Designing a nanobody against a phage terminase small subunit

An aspartate sits on a helix of the target, a negative charge close to a group of nonpolar leucines and valines. The target is a phage terminase small subunit from Mycobacteriaceae, and the binder is a 113-residue nanobody. Every structure here is modeled, and every binding outcome is predicted rather than measured.

Target sequence: MKKSPMPPKLGESGRALWRQVAEEFAIDEHERLVLVRACRTLDLIDQLQAVVDREGLIAESSQGSRAHPALTEMRQQQLVLVRLLKTLRLEFGEQQQAKPTTLRSVGA

Starting nanobody: EVQLVESGGGVVQPGGSLRLSCVASRIFFRFFDVAWYRQTPGNQRDWLATISRNGRTSYADSVKGRFTVSRDNAKNTVYLQMNSLRPEDTALYYCRDEEFEYWGQGTLVTVSS

Here is the predicted structure of the unmutated complex.
Amino acid sequence: MKKSPMPPKLGESGRALWRQVAEEFAIDEHERLVLVRACRTLDLIDQLQAVVDREGLIAESSQGSRAHPALTEMRQQQLVLVRLLKTLRLEFGEQQQAKPTTLRSVGA
Amino acid sequence: EVQLVESGGGVVQPGGSLRLSCVASRIFFRFFDVAWYRQTPGNQRDWLATISRNGRTSYADSVKGRFTVSRDNAKNTVYLQMNSLRPEDTALYYCRDEEFEYWGQGTLVTVSS
Repeated sequence: MKKSPMPPKLGESGRALWRQVAEEFAIDEHERLVLVRACRTLDLIDQLQAVVDREGLIAESSQGSRAHPALTEMRQQQLVLVRLLKTLRLEFGEQQQAKPTTLRSVGA
Repeated sequence: EVQLVESGGGVVQPGGSLRLSCVASRIFFRFFDVAWYRQTPGNQRDWLATISRNGRTSYADSVKGRFTVSRDNAKNTVYLQMNSLRPEDTALYYCRDEEFEYWGQGTLVTVSS
């Protein structure tokens, strides 16, 4: 069974996620597309963190001070990441409900 | 398979130090935030410290300056270094994966006066 090739232009975090999943699990094409999106989402969160690092936690405007918009977006992207990983059914064990019975018969 | 196991608790005199460990399953650990909490009987769990997946830390005012959280992603471990311990730090200490909301079983710390 062939391993899926790593997509190009992933950052450090995206590559780490890819390796951990793709090296330990056989994934089909739909799962691969979800994994690619998860890896890119993780890299986006890193990019948003870098913005906050440069600009601080508080954004100023003529209307006063507010939390930096990148913080709000980071929180939303973390929720997206969790959802994508749950779709892969790799993190909870219980997600093997879509599995064939064959996987259970291989277990000791 | 996400499982968190705390260790390192024990009995220590006031002013002493302990280092707690939280070991987690490999697949989730390095990508998510981990926090430490503590609880006395009959009370809810109090947040103490959080460390993000990339090492950023935050602390409750009650422990800032005395406790330090750190992580070693290669070992799937988060540590809580507790210094200048006080009798009021006596509690059951838990680690938690914040995004998936998994808890460990807890490790008991007793600071006897």

Numbering runs sequentially along each chain, without an antibody scheme. Mutations are always in the binder, and each design is built from and compared with the best so far, called the reference. The first reference is the starting nanobody, which has no reliable modeled placement on the target.

1. Does R26Y in CDR1 push predicted affinity up or down? Up, and this design becomes the reference. Y26 makes no consistent contact with the target, so direct interactions do not explain the gain.

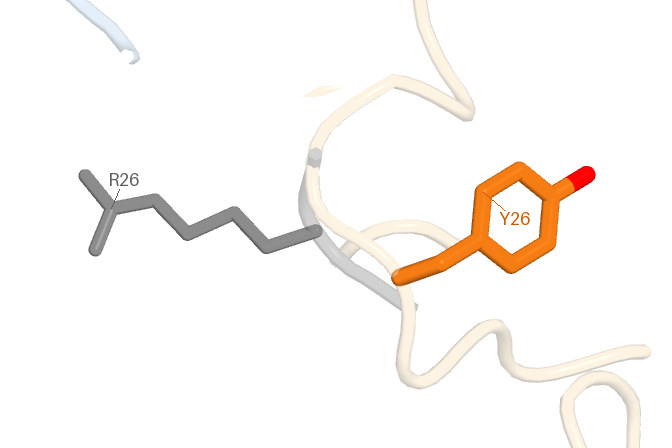
R26Y, with the old binder laid onto the new pose: the old side chain is gray, the new one orange, and target residues are blue when near enough to draw, though none is here. Each close-up shows one of several predicted models, with close polar atoms joined by dashes; the text goes by what most predictions agree on, which may be fewer bonds.

2. Is R53D in CDR2 a good or bad idea for binding? A bad one, as predicted binding drops. The binder's R53 forms a salt bridge with target D46, whereas the variant cannot be placed reliably. Aspartate probably turns that attraction into repulsion between like charges.

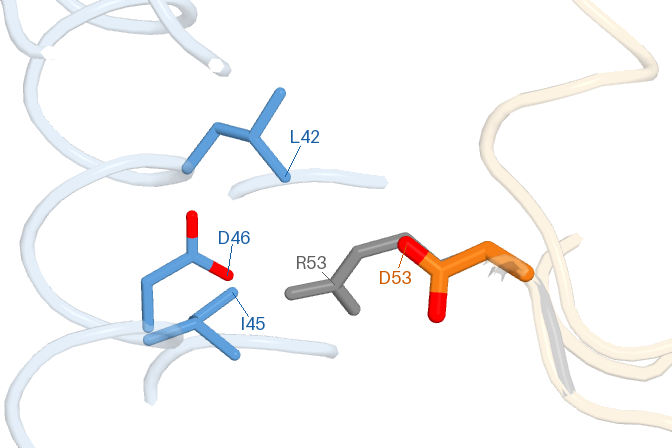
R53D laid onto the reference pose, beside target L42, I45 and D46.

3. Do T57A in CDR2 and E99G in CDR3 loosen the binder's hold? No, the predicted hold becomes far firmer, and both join the reference. Position 57 has no stable contact before or after. E99 rests against target V82, which glycine only grazes. Elsewhere, binder F28 gains target L88 and R89, and binder F100 also reaches R89. Binder I27 loses its backbone hydrogen bond to target Q20, and binder F32 leaves target L81. Removing the glutamate may let the rings settle better, but neither mutation is tested alone.

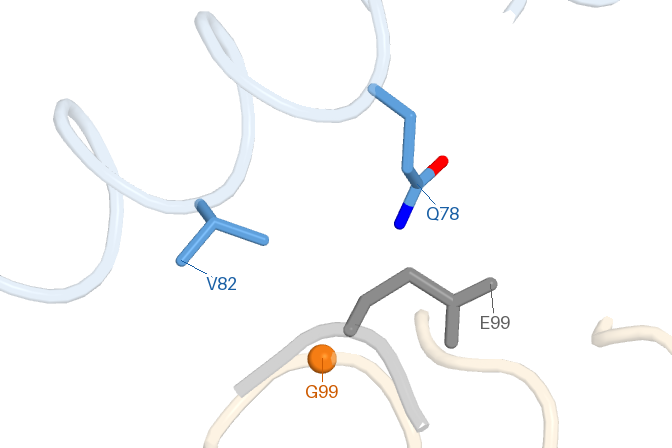
E99G beside target Q78 and V82.

4. Are R56L and F100I predicted to strengthen or weaken binding? To weaken it. R56 lies against target Q49 and forms a salt bridge with target D53, and leucine keeps neither contact. F100 meets target L85, K86 and R89, while isoleucine misses L85. Losing either the charge or the broad ring could be responsible.

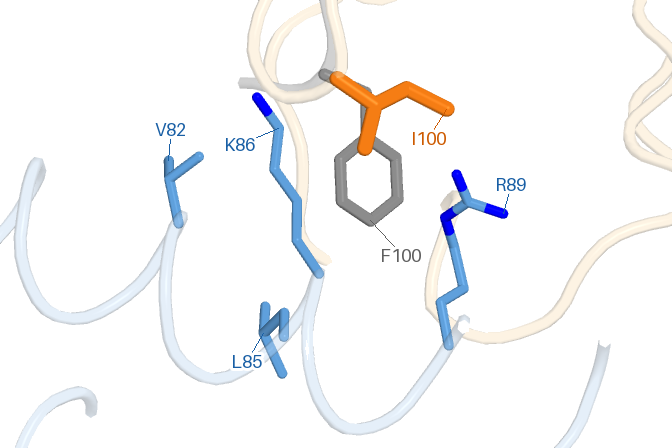
F100I beside target V82, L85, K86 and R89.

5. Which way do F31Y and F32D move affinity? Far down, by prediction. F31 sits against target A16, L17 and L42, and F32 against target V82 and L85, but the variant has no dependable placement. A charge facing nonpolar side chains is a likely cost, and the added hydroxyl may contribute.

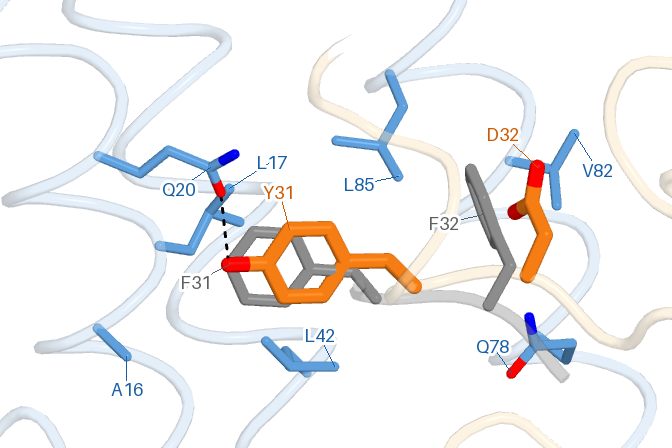
F31Y and F32D among target residues including A16, L17, L42, V82 and L85.

6. I27G with R53L: good or bad for binding? Bad, with a large predicted drop. I27 touches target F25. R53 hydrogen-bonds to target S13 and the backbone of target L42, leans on L42, and pairs with target D46. Leucine's side chain cannot make those polar links and glycine offers little nonpolar surface, which may be why no clear pose emerges.

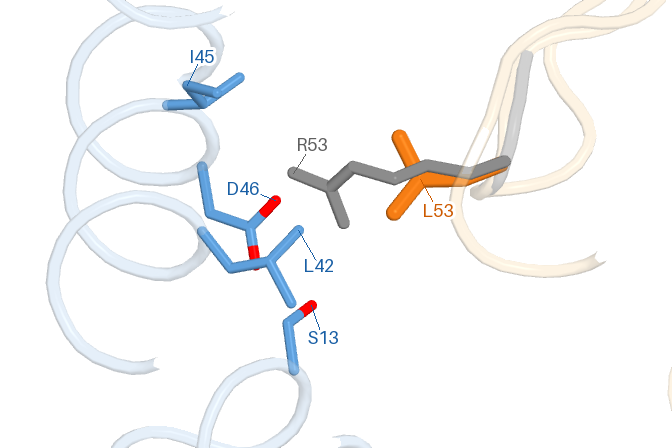
R53L laid onto the reference pose, beside target S13, L42, I45 and D46.

7. Do F28M and F31G reduce the hold on the target? Yes, the predicted hold is greatly reduced. F28 nestles among target L17, V21, L85, L88 and R89, while F31 covers target A16, L17 and L42. With both rings gone the pose is uncertain, suggesting that a flexible methionine and a glycine cannot fill the same space.

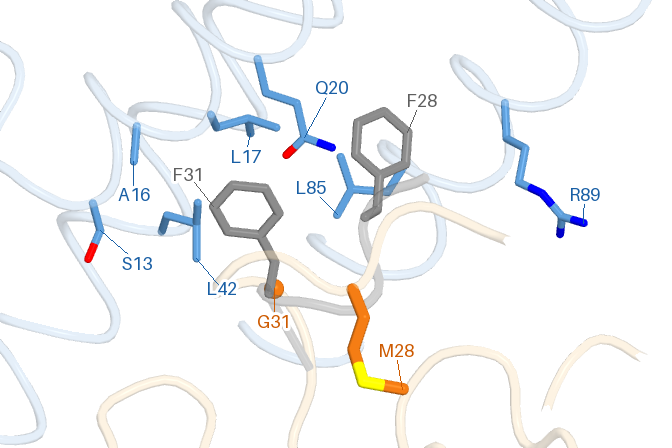
F28M and F31G laid onto the reference pose, near target A16, L17, L42, L85 and R89.

8. Is binding expected to be stronger or weaker with G99N and Y102T? Weaker. Where glycine only brushes target V82, N99 presses against it and hydrogen-bonds to target Q78, and binder I27 regains its backbone bond to target Q20. However, T102 loses the tyrosine's hydrogen bond and packing with target R89. New hydrogen bonds do not guarantee a net gain.

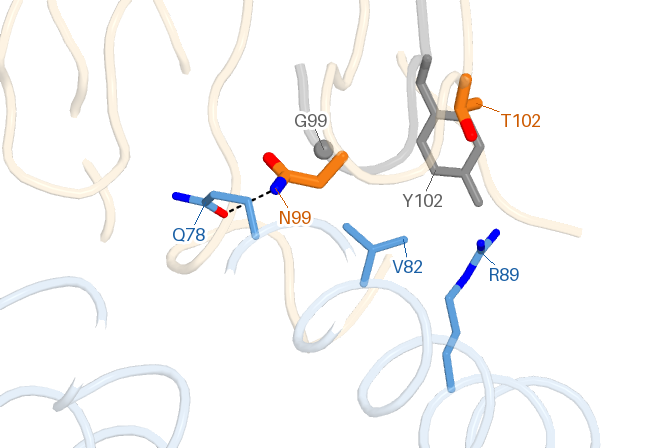
G99N and Y102T beside target Q78, V82 and R89.

9. Would you expect R30F and F100H to raise or lower affinity? They lower it sharply in the prediction. R30 only skims target A16 and Q20, while F100 lies against target L85, K86 and R89. The variant finds no convincing pose. The smaller, more polar histidine may suit that surface poorly, though R30F could also matter.

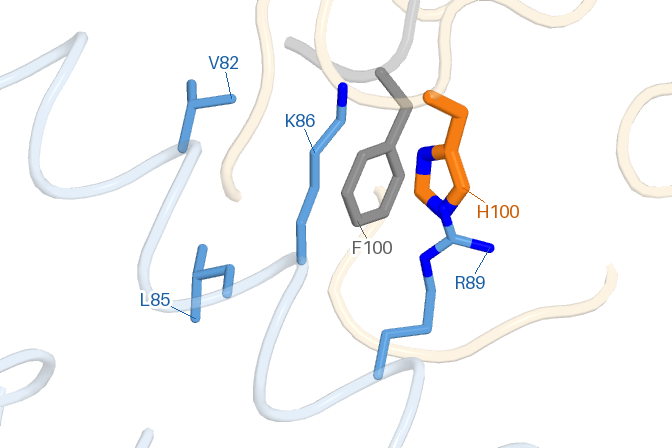
F100H beside target V82, L85, K86 and R89.

10. Is pairing Y26R with F100R a good or bad move? Bad, since predicted binding falls steeply. In the reference, Y26 grazes target R89 and F100 meets target L85, K86 and R89. The variant's placement is unresolved, plausibly because it brings positive charges toward an already positive patch.

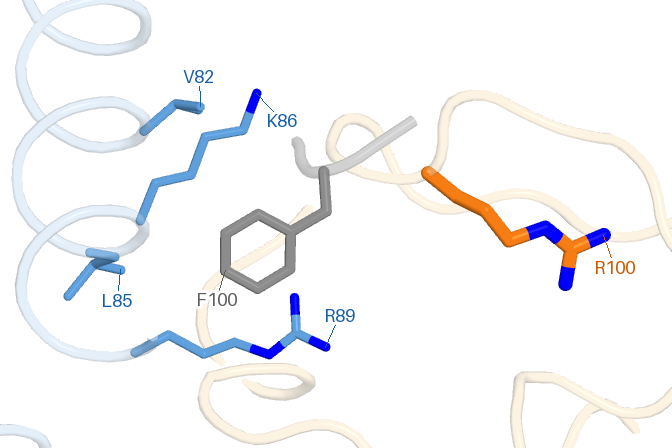
F100R laid onto the reference pose, beside target V82, L85, K86 and R89.

11. Do N54H and G99E weaken the binder's grip? Yes, the modeled grip is far weaker. H54 keeps the asparagine's hydrogen bond to target D46, and E99 only skims target Q78 and V82. The pose shifts: binder F28 loses target L88 and R89, and binder F100 loses R89 too. Binder I27 and F31 gain target Q20, and binder F32 gains target L81. Alongside design 3, this casts suspicion on the glutamate without isolating it.

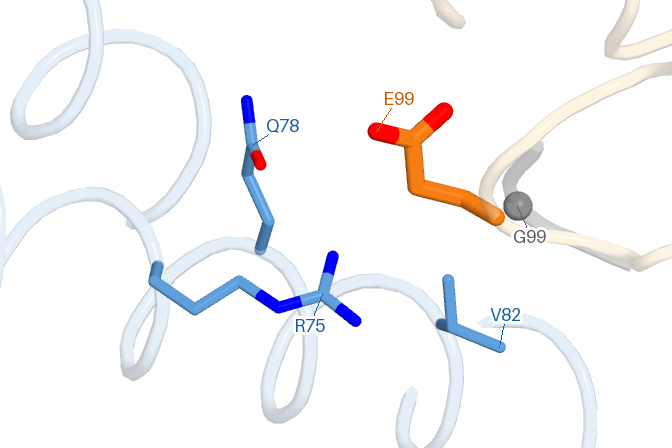
G99E beside target R75, Q78 and V82.

12. Are Y26N and R30K predicted to strengthen or weaken binding? Neither; it stays about the same, and the reference stands. N26 loses a faint touch with target R89, while K30 hydrogen-bonds to target Q20, which arginine only brushes. The pose shifts, with binder F28 and F100 losing the same contacts as in design 11, so those losses alone seem not to explain that decline.

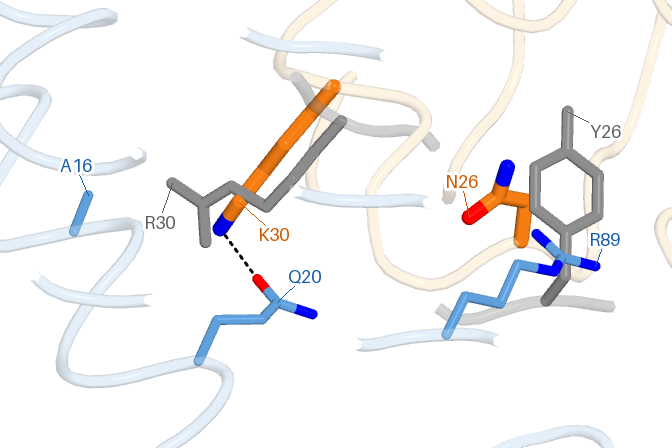
R30K and Y26N beside target A16, Q20 and R89.

13. Does F28R send affinity up or down? Far down, according to the prediction. The ring's contacts with target L17, V21, L85, L88 and R89 give way to an uncertain pose. Arginine is probably costly to bury among nonpolar residues beside another positive charge.

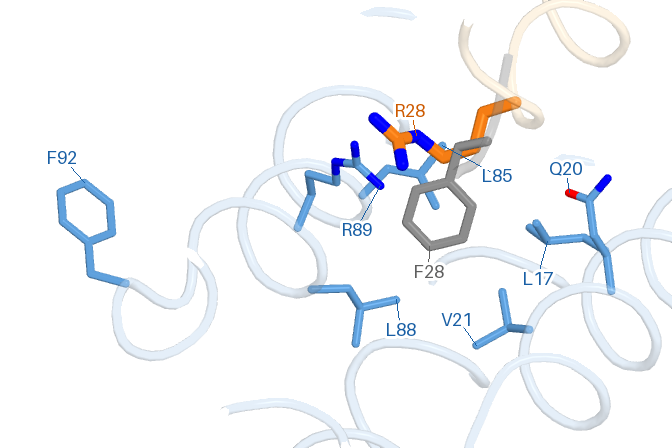
F28R among target residues including L17, V21, L85, L88 and R89.

14. F28Y with N54H: good idea or bad? Good, as predicted affinity rises, and this becomes the reference. Y28 keeps only target L17 and L85, and H54 preserves the hydrogen bond to target D46. In the shifted pose, binder F31 gains target Q20, and binder F32 gains target Q78 and L81. Binder R56 leaves target Q49, while target R89 loses its packing with binder F100 and its hydrogen bond with binder Y102. This mixed exchange does not clearly explain the gain, and neither mutation can take sole credit.

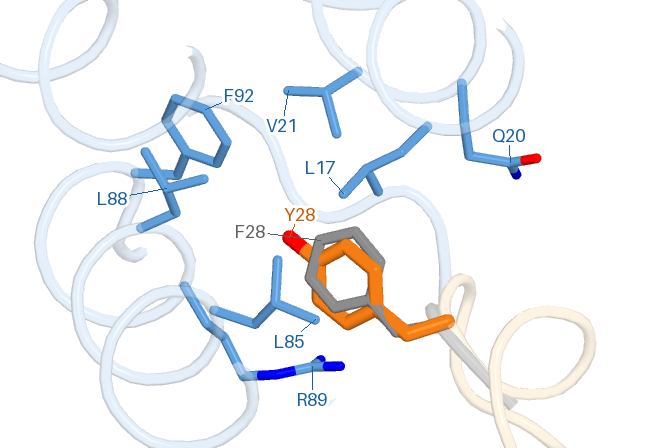
F28Y among target residues including L17, V21, L85, L88 and R89.

15. Does F100I alone reduce the hold? Yes, the predicted loss is large. F100 now spans target V82, L85 and K86, but isoleucine reaches only V82. A new backbone hydrogen bond from binder S25 to target F92 and a contact from binder I27 to target L90 do not compensate. The ring's breadth seems to matter beyond its nonpolar character.

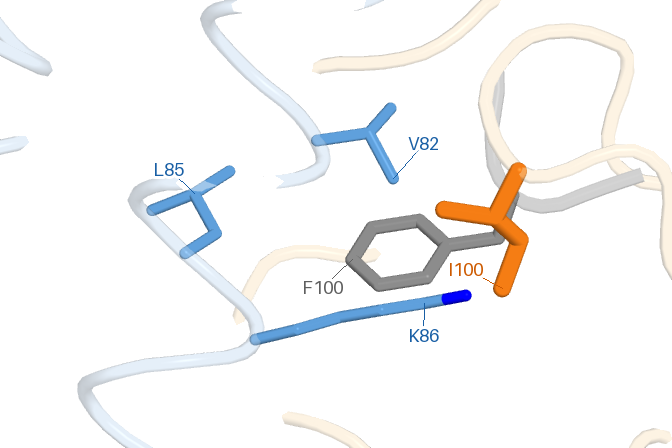
F100I beside target V82, L85 and K86.

16. Should R30K with G99A strengthen or weaken binding? The pair is predicted to weaken it. Faint touches become a hydrogen bond from K30 to target Q20 and packing of A99 against target Q78. However, binder R53 leaves target L42, binder H54 loses target D46, and binder R56 loses its salt bridge. Small local gains may come at CDR2's expense.

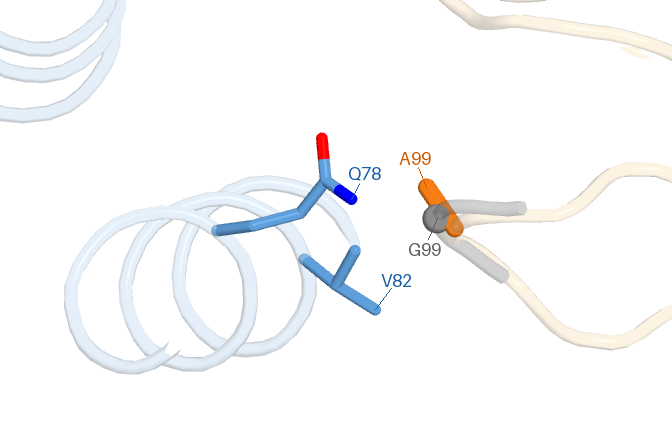
G99A beside target Q78 and V82.

17. In which direction does F31Y push affinity? Down, in the prediction. Tyrosine keeps the ring's packing with target L17, Q20 and L42, loses it with target A16, and hydrogen-bonds to Q20 and the backbones of A16 and L17. These bonds may not repay the cost of stripping water from the hydroxyl.

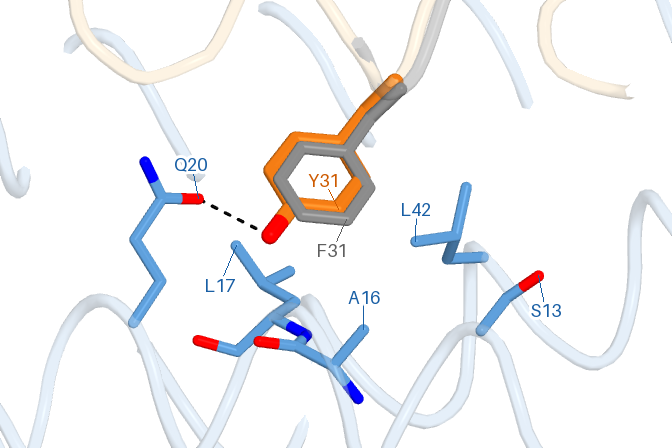
F31Y beside target S13, A16, L17, Q20 and L42.

18. Are Y26R and Y28R good or bad for binding? Bad, with a steep predicted fall. Y26 has no lasting contact, Y28 rests on target L17 and L85, and the variant cannot be positioned with confidence. As in design 13, arginine seems ill suited to this nonpolar patch, and Y26R may add to the loss.

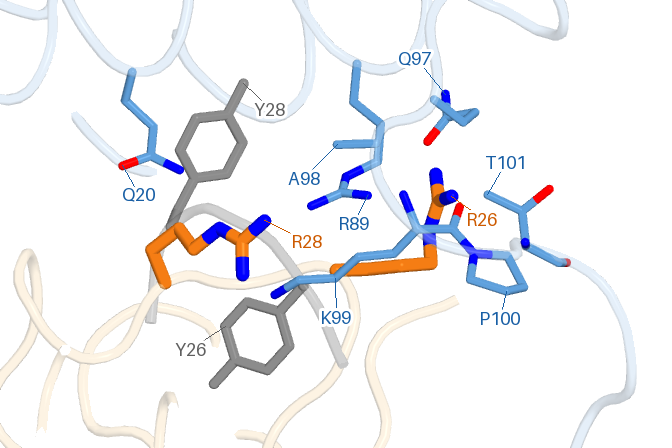
Y28R and Y26R laid onto the reference pose, with target Q20, R89 and Q97 through T101.

The best design overall is design 14, carrying R26Y, F28Y, N54H, T57A and E99G. It is predicted to bind far better than the start, with a confidently modeled interface.

Final nanobody: EVQLVESGGGVVQPGGSLRLSCVASYIYFRFFDVAWYRQTPGNQRDWLATISRHGRASYADSVKGRFTVSRDNAKNTVYLQMNSLRPEDTALYYCRDEGFEYWGQGTLVTVSS

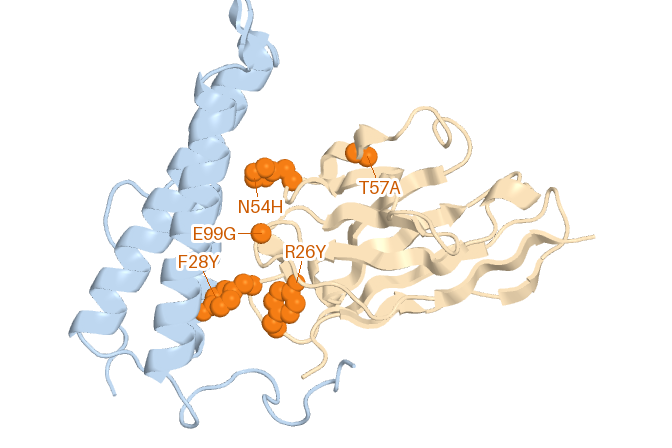
The final complex, with the target pale blue, the binder pale orange and side chains that differ from the start as orange spheres.

The predictions favor aromatic rings across the target's nonpolar helical surface. Binder Y28 covers target L17 and L85, binder F31 covers target A16, L17, Q20 and L42, binder F32 covers target Q78, L81, V82 and L85, and binder F100 covers target V82, L85 and K86. Binder I27 adds contact with target Q20 and F25. Position 28 accepts phenylalanine or tyrosine, whereas phenylalanine outperforms tyrosine at 31 and isoleucine at 100.

They also favor positive or hydrogen-bonding partners for the target's aspartates: arginine at binder position 53 and histidine or asparagine at 54 for target D46, and arginine at 56 for target D53. Glycine appears preferable at binder position 99, though that evidence comes only from paired mutations. In the binder, the predictions argue against charged replacements for the interface rings, an acid at 53, arginine at 26, and trading established contacts for extra hydrogen bonds.